Antibody Fv variants against an Enterobacterales DUF1883 domain-containing protein

Target sequence: MTFIHSRMHLTADSIISVHSTHESNILLLDDENYSAYRCRDQFIYHGGFYRNFPAKISIPYTGNWNIILALPSEHITKIRHSINIIPA

Starting Fv, with heavy chain (HC) and light chain (LC) each numbered sequentially: VH: EVQLLQSGAELVRPGALVKLSCKASGFTLTDHFMHWVKQRPEQGLEWFGWINTRLRLIIYDPKFQGKASITADTSSNTAYLQLSSLTSEDTAVYYCAGYFSGSPDKVYWGQGTSVTVSS VL: DVLMTQTPLSLPVSLGDQASISCRSSQSLVDTDDDYLNEWYLQKPGQSPKLLIYKDSNRASGVPDRFSGSGSGTDFTLKISRVEAEDLGVYYCFQFLGLQETFGGGTKLEIK

Modelled complex:
């Protein structure tokens, strides 16, 4: 799998803690910006490219958030990952 | 006038590296998602990935990650596709396409660049 | 990845016929606001692809109204009401739901 999308309700100042066996782009977008991303519009995102794990991203405000994991590197037959929430 | 002009045909040996260019005129790259597409002889279209320089984001199809490197130079208004470790499977026409951000009907295609890998 | 299965592979027609091309996606391409994340392209021999239909049913600029698109989440259809010689070529459906975007396998529209 080369694309992982998780949508969940998260409270402000919660932290998503992401582990991956490989370097990954990890994007965090609210529903409005996830929709803009899907429509090929300009969008606001949090996160970016991570080489070291766990990757930690703070939730800016309470709401529904979309977490996207994408592969940036050369041929990978299997990726292991986990997404954990650290409460505010 | 809006145009994407791609570099000329390439005849290369197996194992070589080639860098293809796609120069935009009539618009700036920063307002677009710039895509690369492969088409092998008498076969369909295969999407490689896109770059958006404003977002500083590059997305690849994983089948081509490591084979392909997508970059852009905003000062020359040019997108690039670099292909490495070439084999006969890389013989194809390569297209660039520009999708104007927020305008789903504004898509521009380059004329394609033919790459032939032969010994 | 979202798979795009396109049928038929080849569609022989006579000029003036109606033509219908189908595309099926492995998951829904409909957004929460009824935004469809699909396109249709035509590639004429020796040419670059050209956008025909975007977001299910919207014709791109300069595309004749004999072209129409429709869909229902995973099933999409391109119709040509009266085929003209300039319509011949290979038609591709395309999706951009995920980070990885995908073309269908193509349908060659050709004269009987």
């Amino acid at each position: 799998m080369t694309f992982i999308h998780s949508r969940m309700h998260l409270t402000a100042d919660s932290i998503i803690s992401v582990h991956s066996t490989h370097e990954s782009n990890i994007l965090l977008l609210d529903d409005e910006n996830y929709s803009a991303y899907r429509c090929r519009d300009q969008f606001i995102y949090h996160g970016g490219f991570y080489r070291n794990f766990p990757a930690k991203i703070s939730i800016p405000y309470t709401g529904n958030w979309n977490i996207i994991l994408a592969l940036p590197s050369e041929h990978i037959t299997k990726i292991r990952h986990s997404i954990n929430i650290i409460p505010a | 006038e809006v145009q994407l002009l791609q570099s000329g045909a390439e005849l290369v040996r197996p194992g070589a590296l080639v860098k293809l260019s796609c120069k935009a005129s009539g618009f700036t790259l920063t307002d677009h998602f710039m895509h690369w597409v492969k088409q092998r002889p008498e076969q369909g279209l295969e999407w490689f990935g896109w770059i958006n320089t404003r977002l500083r984001l590059i997305i690849y199809d994983p089948k081509f990650q490591g084979k392909a490197s997508i970059t852009a130079d905003t000062s020359s208004n040019t997108a690039y596709l670099q292909l490495s470790s070439l084999t006969s499977e890389d013989t194809a026409v390569y297209y660039c396409a520009g999708y104007f951000s927020g305008s789903p009907d504004k898509v521009y295609w380059g004329q394609g660049t033919s790459v032939t890998v032969s010994s | 990845d979202v798979l795009m299965t396109q049928t038929p592979l080849s569609l022989p027609v006579s000029l003036g016929d109606q033509a219908s091309i189908s595309c099926r996606s492995s998951q829904s391409l409909v957004d929460t606001d009824d935004d469809y994340l699909n396109e249709w392209y035509l590639q004429k021999p020796g040419q670059s692809p050209k956008l025909l239909i975007y977001k299910d049913s919207n014709r791109a600029s300069g595309v004749p109204d004999r072209f129409s698109g429709s869909g229902s989440g995973t099933d999409f259809t391109l119709k040509i009401s009266r085929v003209e010689a300039e319509d011949l070529g290979v038609y591709y459906c395309f999706q951009f739901l995920g980070l990885q975007e995908t073309f269908g396998g193509g349908t060659k529209l050709e004269i009987k």

All structures and binding effects described here came from computation, and none was measured in an experiment.

Variant 1. HC F33L and LC L97Y together gave a predicted loss against the starting design. HC Phe33, in CDR-H1, had packed on target Arg40 and Asp41, while LC Leu97, in CDR-L3, had only grazed target Arg38. An aromatic ring offers arginine a flat face that leucine lacks, which may have mattered. However, the variant could not be placed reliably on the target, and the two mutations could not be judged separately.

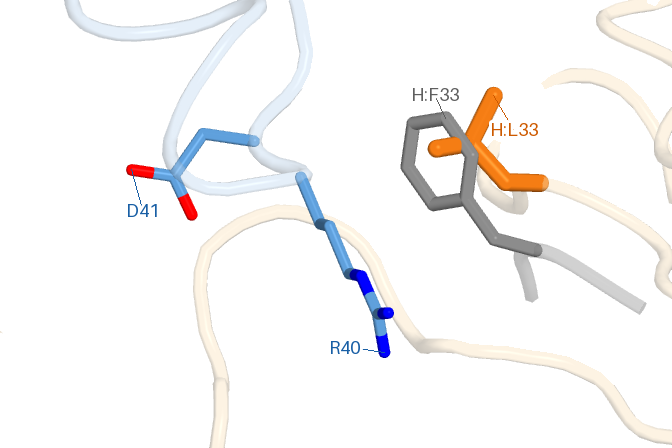
HC F33L beside target Arg40 and Asp41, with the old side chain in gray, the new one in orange and target residues in blue. In every panel, a dashed line is a polar contact in that particular model; the text goes by what most predictions agree on, which may be fewer bonds.

Variant 2. With HC Y99N, predicted affinity was lower. HC Tyr99, in CDR-H3, had packed against target Arg40, and the asparagine version yielded no dependable complex. A small amide probably could not replace the broad surface that the ring presented to this arginine. The starting design remained the incumbent.

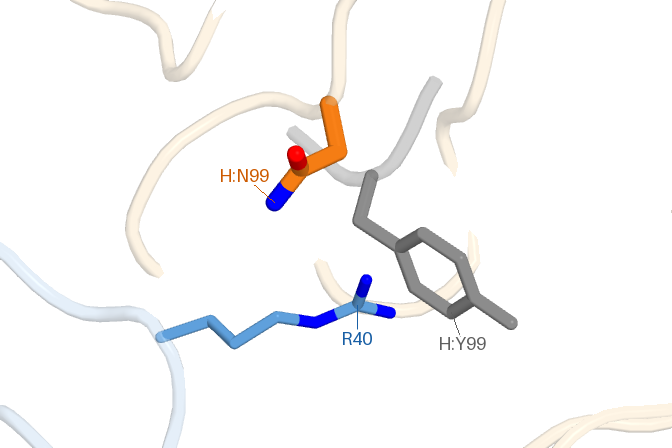
HC Y99N and target Arg40.

Variant 3. The CDR-H2 pair HC R54Q and L55S outperformed the incumbent in silico. HC Gln54 packed on target Gln42, as the arginine had. HC Leu55 had packed on target Phe43 and made a backbone hydrogen bond to Tyr45, whereas the serine simply packed on Tyr45. Nearby, HC Trp50 picked up target Phe43, and HC Asn52 and the HC Thr30 backbone formed hydrogen bonds to target Gln42, although HC Ser101 stopped packing there. Smaller side chains may have let the HC settle differently against this target loop. Both mutations were carried forward.

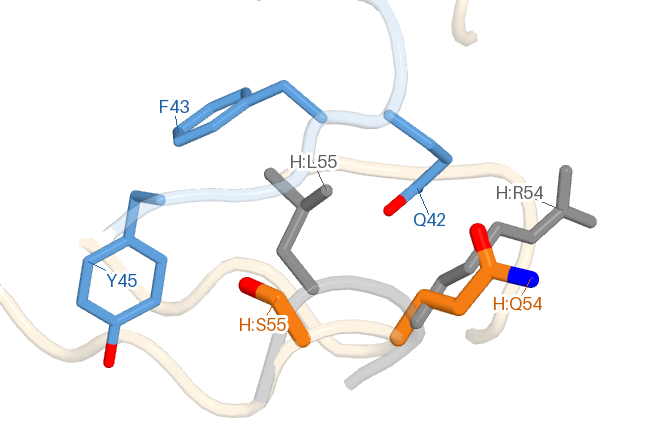
HC R54Q and L55S with target Gln42, Phe43 and Tyr45, the old binder laid onto the new pose.

Variant 4. LC F94V caused a large predicted loss. LC Phe94, at the base of CDR-L3, had only brushed target Arg40, yet no reliable pose emerged with valine. So faint a contact did not explain the result. The ring may have supported the loop or the pairing of the two chains.

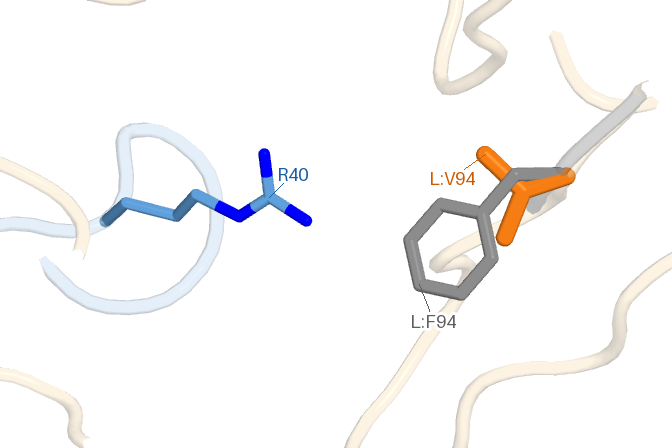
LC F94V near target Arg40, the variant laid onto the earlier design's pose.

Variant 5. HC F33V, HC S101L and LC G98Y were combined, and the modelled interface deteriorated sharply. HC Phe33 had packed on target Arg40, Asp41 and Phe43. HC Ser101, in CDR-H3, had hydrogen-bonded to target Asp41, and LC Gly98, in CDR-L3, had lightly touched target Phe3 and Tyr37. The variant had no convincing binding mode. Loss of the ring, loss of the hydroxyl and added bulk at a glycine were all plausible causes.

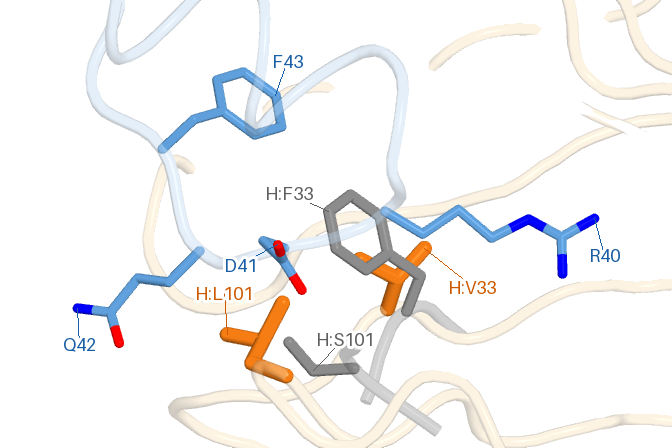
HC S101L and F33V with target Arg40, Asp41, Gln42 and Phe43.

Variant 6. Predicted affinity was much lower with LC D31N. LC Asp31, in CDR-L1, had packed on Arg38 in the target's helix and formed a salt bridge with it. Asparagine has nearly the same shape but no charge, and the variant's position on the target was uncertain. This suggested that the incumbent depended on the charge pairing.

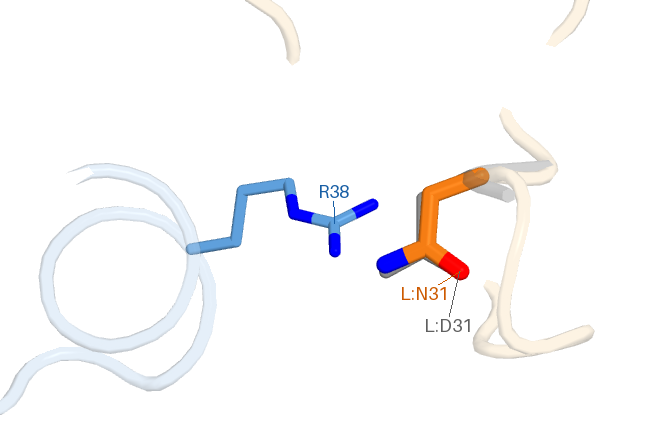
LC D31N and target Arg38, the variant laid onto the earlier design's pose.

Variant 7. LC Q27K underperformed in silico by a wide margin. LC Gln27, in CDR-L1, had packed on target Met1 and Phe3 and hydrogen-bonded to the backbone of Thr2 and Phe3. Lysine gave no trustworthy pose. A glutamine amide can both donate and accept hydrogen bonds, which suits exposed backbone, whereas lysine can only donate and brings a positive charge near the target's N-terminus.

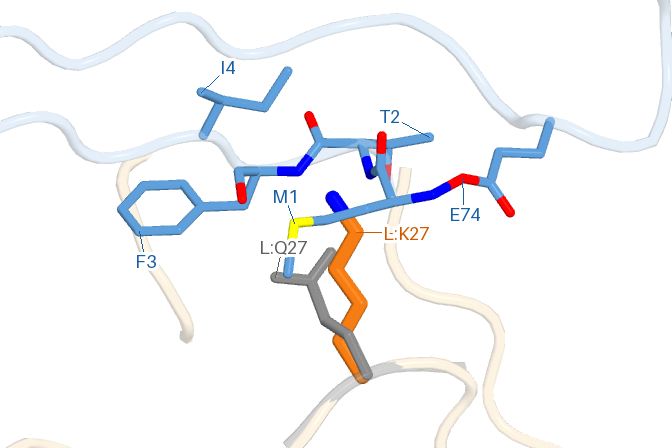
LC Q27K with target Met1, Thr2, Phe3, Ile4 and Glu74, the variant laid onto the earlier design's pose.

Variant 8. The modelled interface improved with HC L29V. Neither side chain at this CDR-H1 position had lasting contact with the target, so any effect was presumably indirect, perhaps through loop shape. HC Trp50 moved from target Phe43 to Tyr37, and HC Asn52 took up packing on Phe43. The LC Phe96 backbone gained a hydrogen bond to target Arg38, while LC Asp31 lost its packing on Arg38 and LC Leu97 its backbone hydrogen bond to Tyr37. This variant became the incumbent.

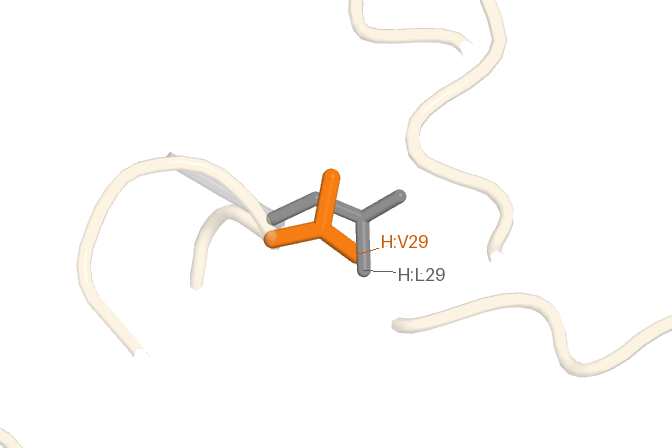
HC L29V, with no target residue close enough to be drawn.

Variant 9. LC L37Y with LC F96S brought a predicted gain. In CDR-L1, LC Tyr37 packed on target Arg38 as the leucine had, now offering an aromatic face that can suit a guanidinium group. In CDR-L3, LC Ser96 kept the backbone hydrogen bond to target Arg38 but gave up the phenylalanine's packing on Arg40. HC Asn52 also gained a hydrogen bond to the backbone of target Asp41. Neither mutation was tested alone, and both were kept.

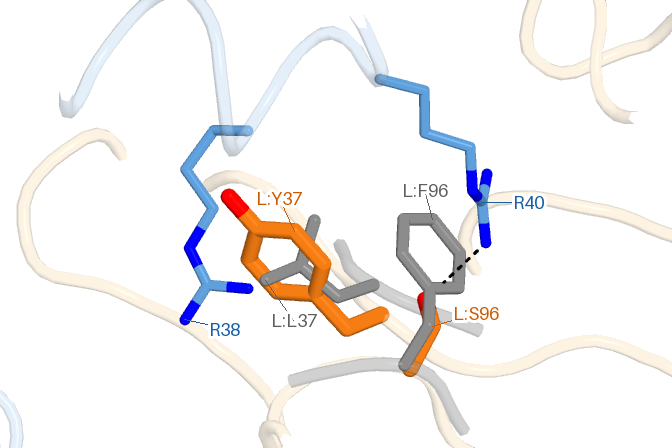
LC F96S and L37Y with target Arg38 and Arg40.

Variant 10. HC Q54R, which restored the starting residue, raised predicted affinity. HC Gln54 had packed on target Gln42 and hydrogen-bonded to it through its own backbone. Arginine kept the packing and bonded through its side chain, a good chemical match for a glutamine carbonyl. HC Ser55 traded packing on target Tyr45 for a hydrogen bond to the Phe43 backbone, the HC Arg56 backbone bonded to Tyr45, and HC Asn52 lost its packing on Phe43. The result hinted that the serine had been the useful part of variant 3, though the background had since changed. The incumbent now carried HC Arg54 with Ser55.

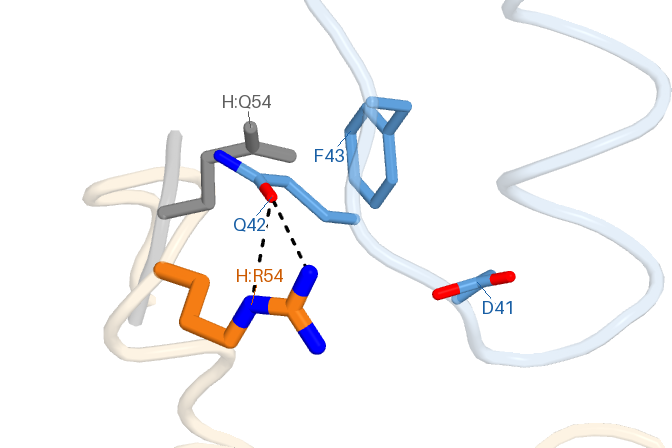
HC Q54R with target Asp41, Gln42 and Phe43.

Variant 11. HC F33L paired with HC P104G underperformed in silico. HC Phe33 had packed on target Tyr37, Arg40 and Phe43, but leucine reached only Arg40. Proline and glycine at HC 104, in CDR-H3, both merely skimmed that arginine. HC His32, Asn52 and Thr53 made new contacts with target Gln42, while the hydrogen bonds from HC Asn52 to target Asp41 and from HC Arg54 to target Gln42 disappeared, as did HC Ser55 packing on Phe43. The lost aromatic contacts made F33L the likelier cause, although it was not isolated.

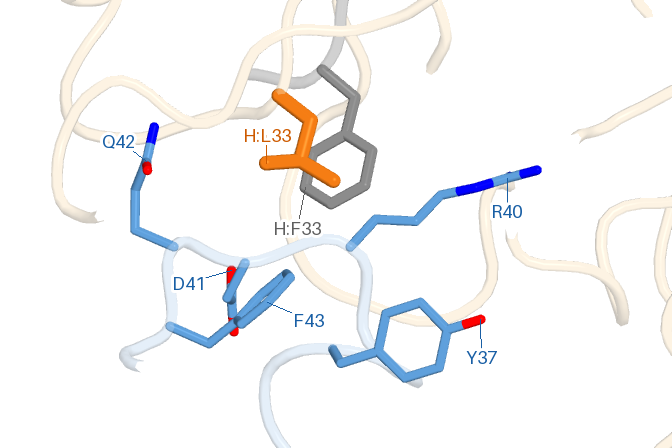
HC F33L with target Tyr37, Arg40, Asp41, Gln42 and Phe43.

Variant 12. A large predicted loss followed HC L57W and LC L99M. HC Leu57, in CDR-H2, had packed on target Leu27, Phe43 and Tyr45. LC Leu99, in CDR-L3, had lain against target Tyr37 and the strand residues Leu27, Ile68 and Ala70. The variant did not settle into a credible complex. Tryptophan may have been too bulky for this hydrophobic patch, or flexible methionine a poorer fit than branched leucine.

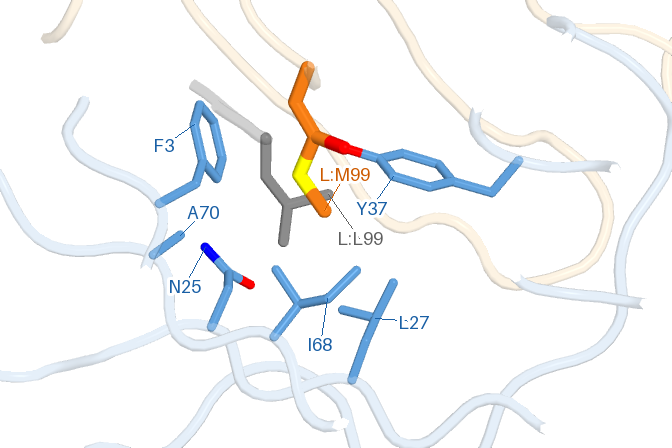
LC L99M with target Phe3, Asn25, Leu27, Tyr37, Ile68 and Ala70.

Variant 13. HC P104G and LC L97Y left predicted affinity about the same. The glycine lost the proline's marginal contact with target Arg40. LC Tyr97 kept the leucine's packing on target Phe3 and its backbone hydrogen bond to Arg38, and added packing on Arg38. Elsewhere, LC Leu99 replaced HC Ile59 against target Asn25, and HC Phe33 and Trp50 lost contact with target Tyr37. These changes may have cancelled out, and the incumbent stayed. That both mutations were tolerated here cast further suspicion on HC F33L in variants 1 and 11.

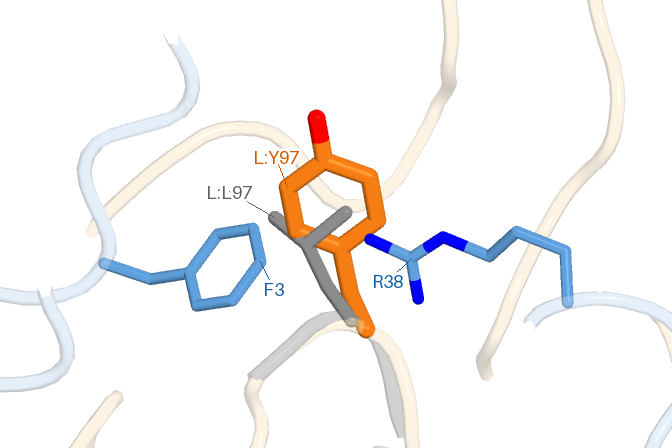
LC L97Y with target Phe3 and Arg38.

Variant 14. With HC D31K, P104G and K106L, the modelled interface improved. None of the new residues touched the target consistently, and of the old ones only HC Asp31 (CDR-H1) and Pro104 had grazed target Arg40. HC Asp105 and LC Glu101 gained salt bridges to that arginine, the latter recovering one seen in the starting design, and the LC Ser96 backbone hydrogen-bonded to it. HC Ile59 packing on target Asn25 and a backbone hydrogen bond between HC Gly102 and target Cys39 were lost. A more flexible CDR-H3 without the neighboring lysine may have freed HC Asp105 to reach the arginine, but no single mutation could be credited. All three were carried forward.

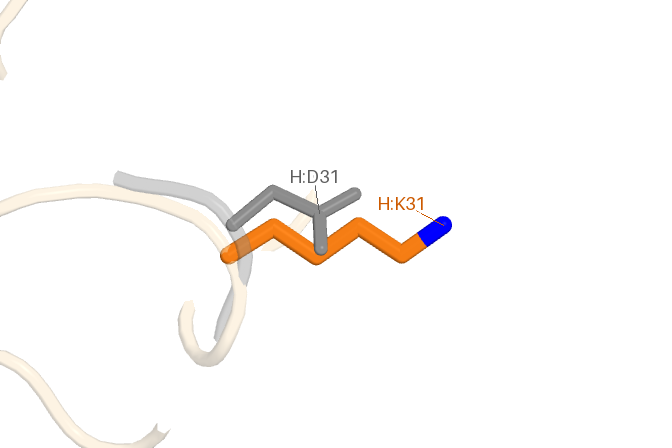
HC D31K, with no target residue near enough to be shown.

Variant 15. Predicted affinity was lower with LC Q27I. Isoleucine still packed on target Phe3 but lost the glutamine's packing on Met1 and its hydrogen bonds to the Thr2 and Phe3 backbone. Together with variant 7, this suggested that the position needed the neutral amide, which neither a positive charge nor a hydrophobic side chain replaced.

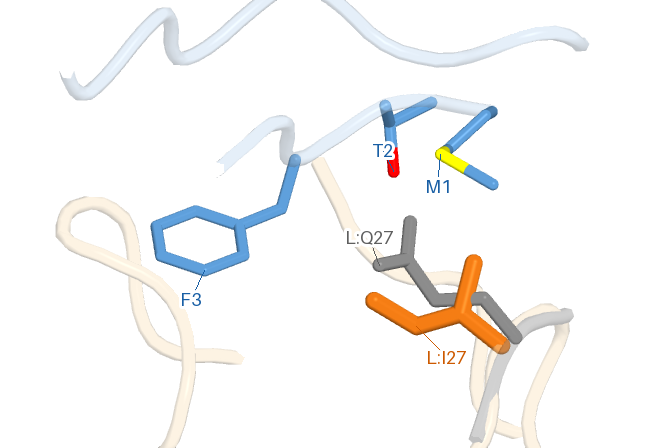
LC Q27I with target Met1, Thr2 and Phe3.

Variant 16. HC F33W and N52W gave a predicted loss. HC Trp33 packed on target Tyr37, Arg40 and Phe43, just as phenylalanine had. In CDR-H2, HC Asn52 had been only lightly in contact with target Asp41 and Phe43, whereas tryptophan packed on Asp41, Gln42 and Phe43 and hydrogen-bonded to the Asp41 backbone. However, target Arg40 lost its salt bridge with HC Asp105 and its hydrogen bond with the LC Ser96 backbone, and HC Trp50 left target Tyr37. The extra bulk may have displaced interactions worth more than those it added.

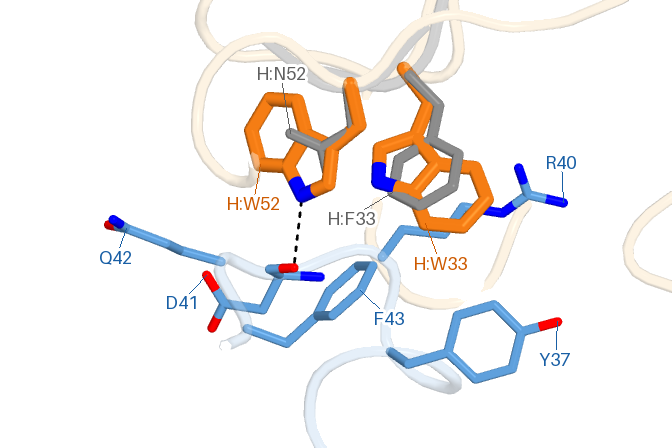
HC F33W and N52W with target Tyr37, Arg40, Asp41, Gln42 and Phe43.

Variant 14 was the best design overall. It far outperformed the starting design in silico, and its interface was predicted with confidence. It differed from the start by HC L29V, D31K, L55S, P104G and K106L, and LC L37Y and F96S.

Final sequence: VH: EVQLLQSGAELVRPGALVKLSCKASGFTVTKHFMHWVKQRPEQGLEWFGWINTRSRLIIYDPKFQGKASITADTSSNTAYLQLSSLTSEDTAVYYCAGYFSGSGDLVYWGQGTSVTVSS VL: DVLMTQTPLSLPVSLGDQASISCRSSQSLVDTDDDYYNEWYLQKPGQSPKLLIYKDSNRASGVPDRFSGSGSGTDFTLKISRVEAEDLGVYYCFQSLGLQETFGGGTKLEIK

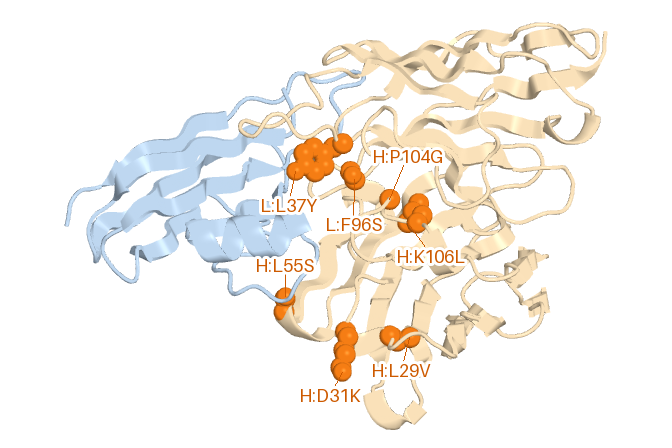
The whole final complex, with the target in pale blue, the binder in pale orange and the side chains that differ from the start as orange spheres.

The predictions favored a binder that surrounded target Arg40 with aromatic rings (HC Phe33, Tyr99) and acidic side chains (HC Asp105, LC Glu101). Target Arg38 was met by LC Tyr37 and the CDR-L3 backbone. LC Asp31 also appeared to need its charge when tested, although it was not among the final contacts. The hydrophobic surface of target Leu27, Tyr37, Phe43, Tyr45, Ile68 and Ala70 suited leucines at HC 57 and LC 99, with HC Phe33 and Trp50 alongside. The target loop from Gln42 to Tyr45 favored a long hydrogen-bond donor at HC 54 beside a small polar residue at HC 55, and the target's N-terminal backbone favored glutamine at LC 27.

The predictions argued against removing the rings at HC 33, HC 99 or LC 94, neutralizing LC Asp31, or putting lysine or isoleucine at LC 27. Variants that introduced tryptophan at HC 33 and 52, or at HC 57, also fared worse, though always as combined mutations. Some predicted gains came from positions with little or no target contact, so residues that shape the loops deserved attention too.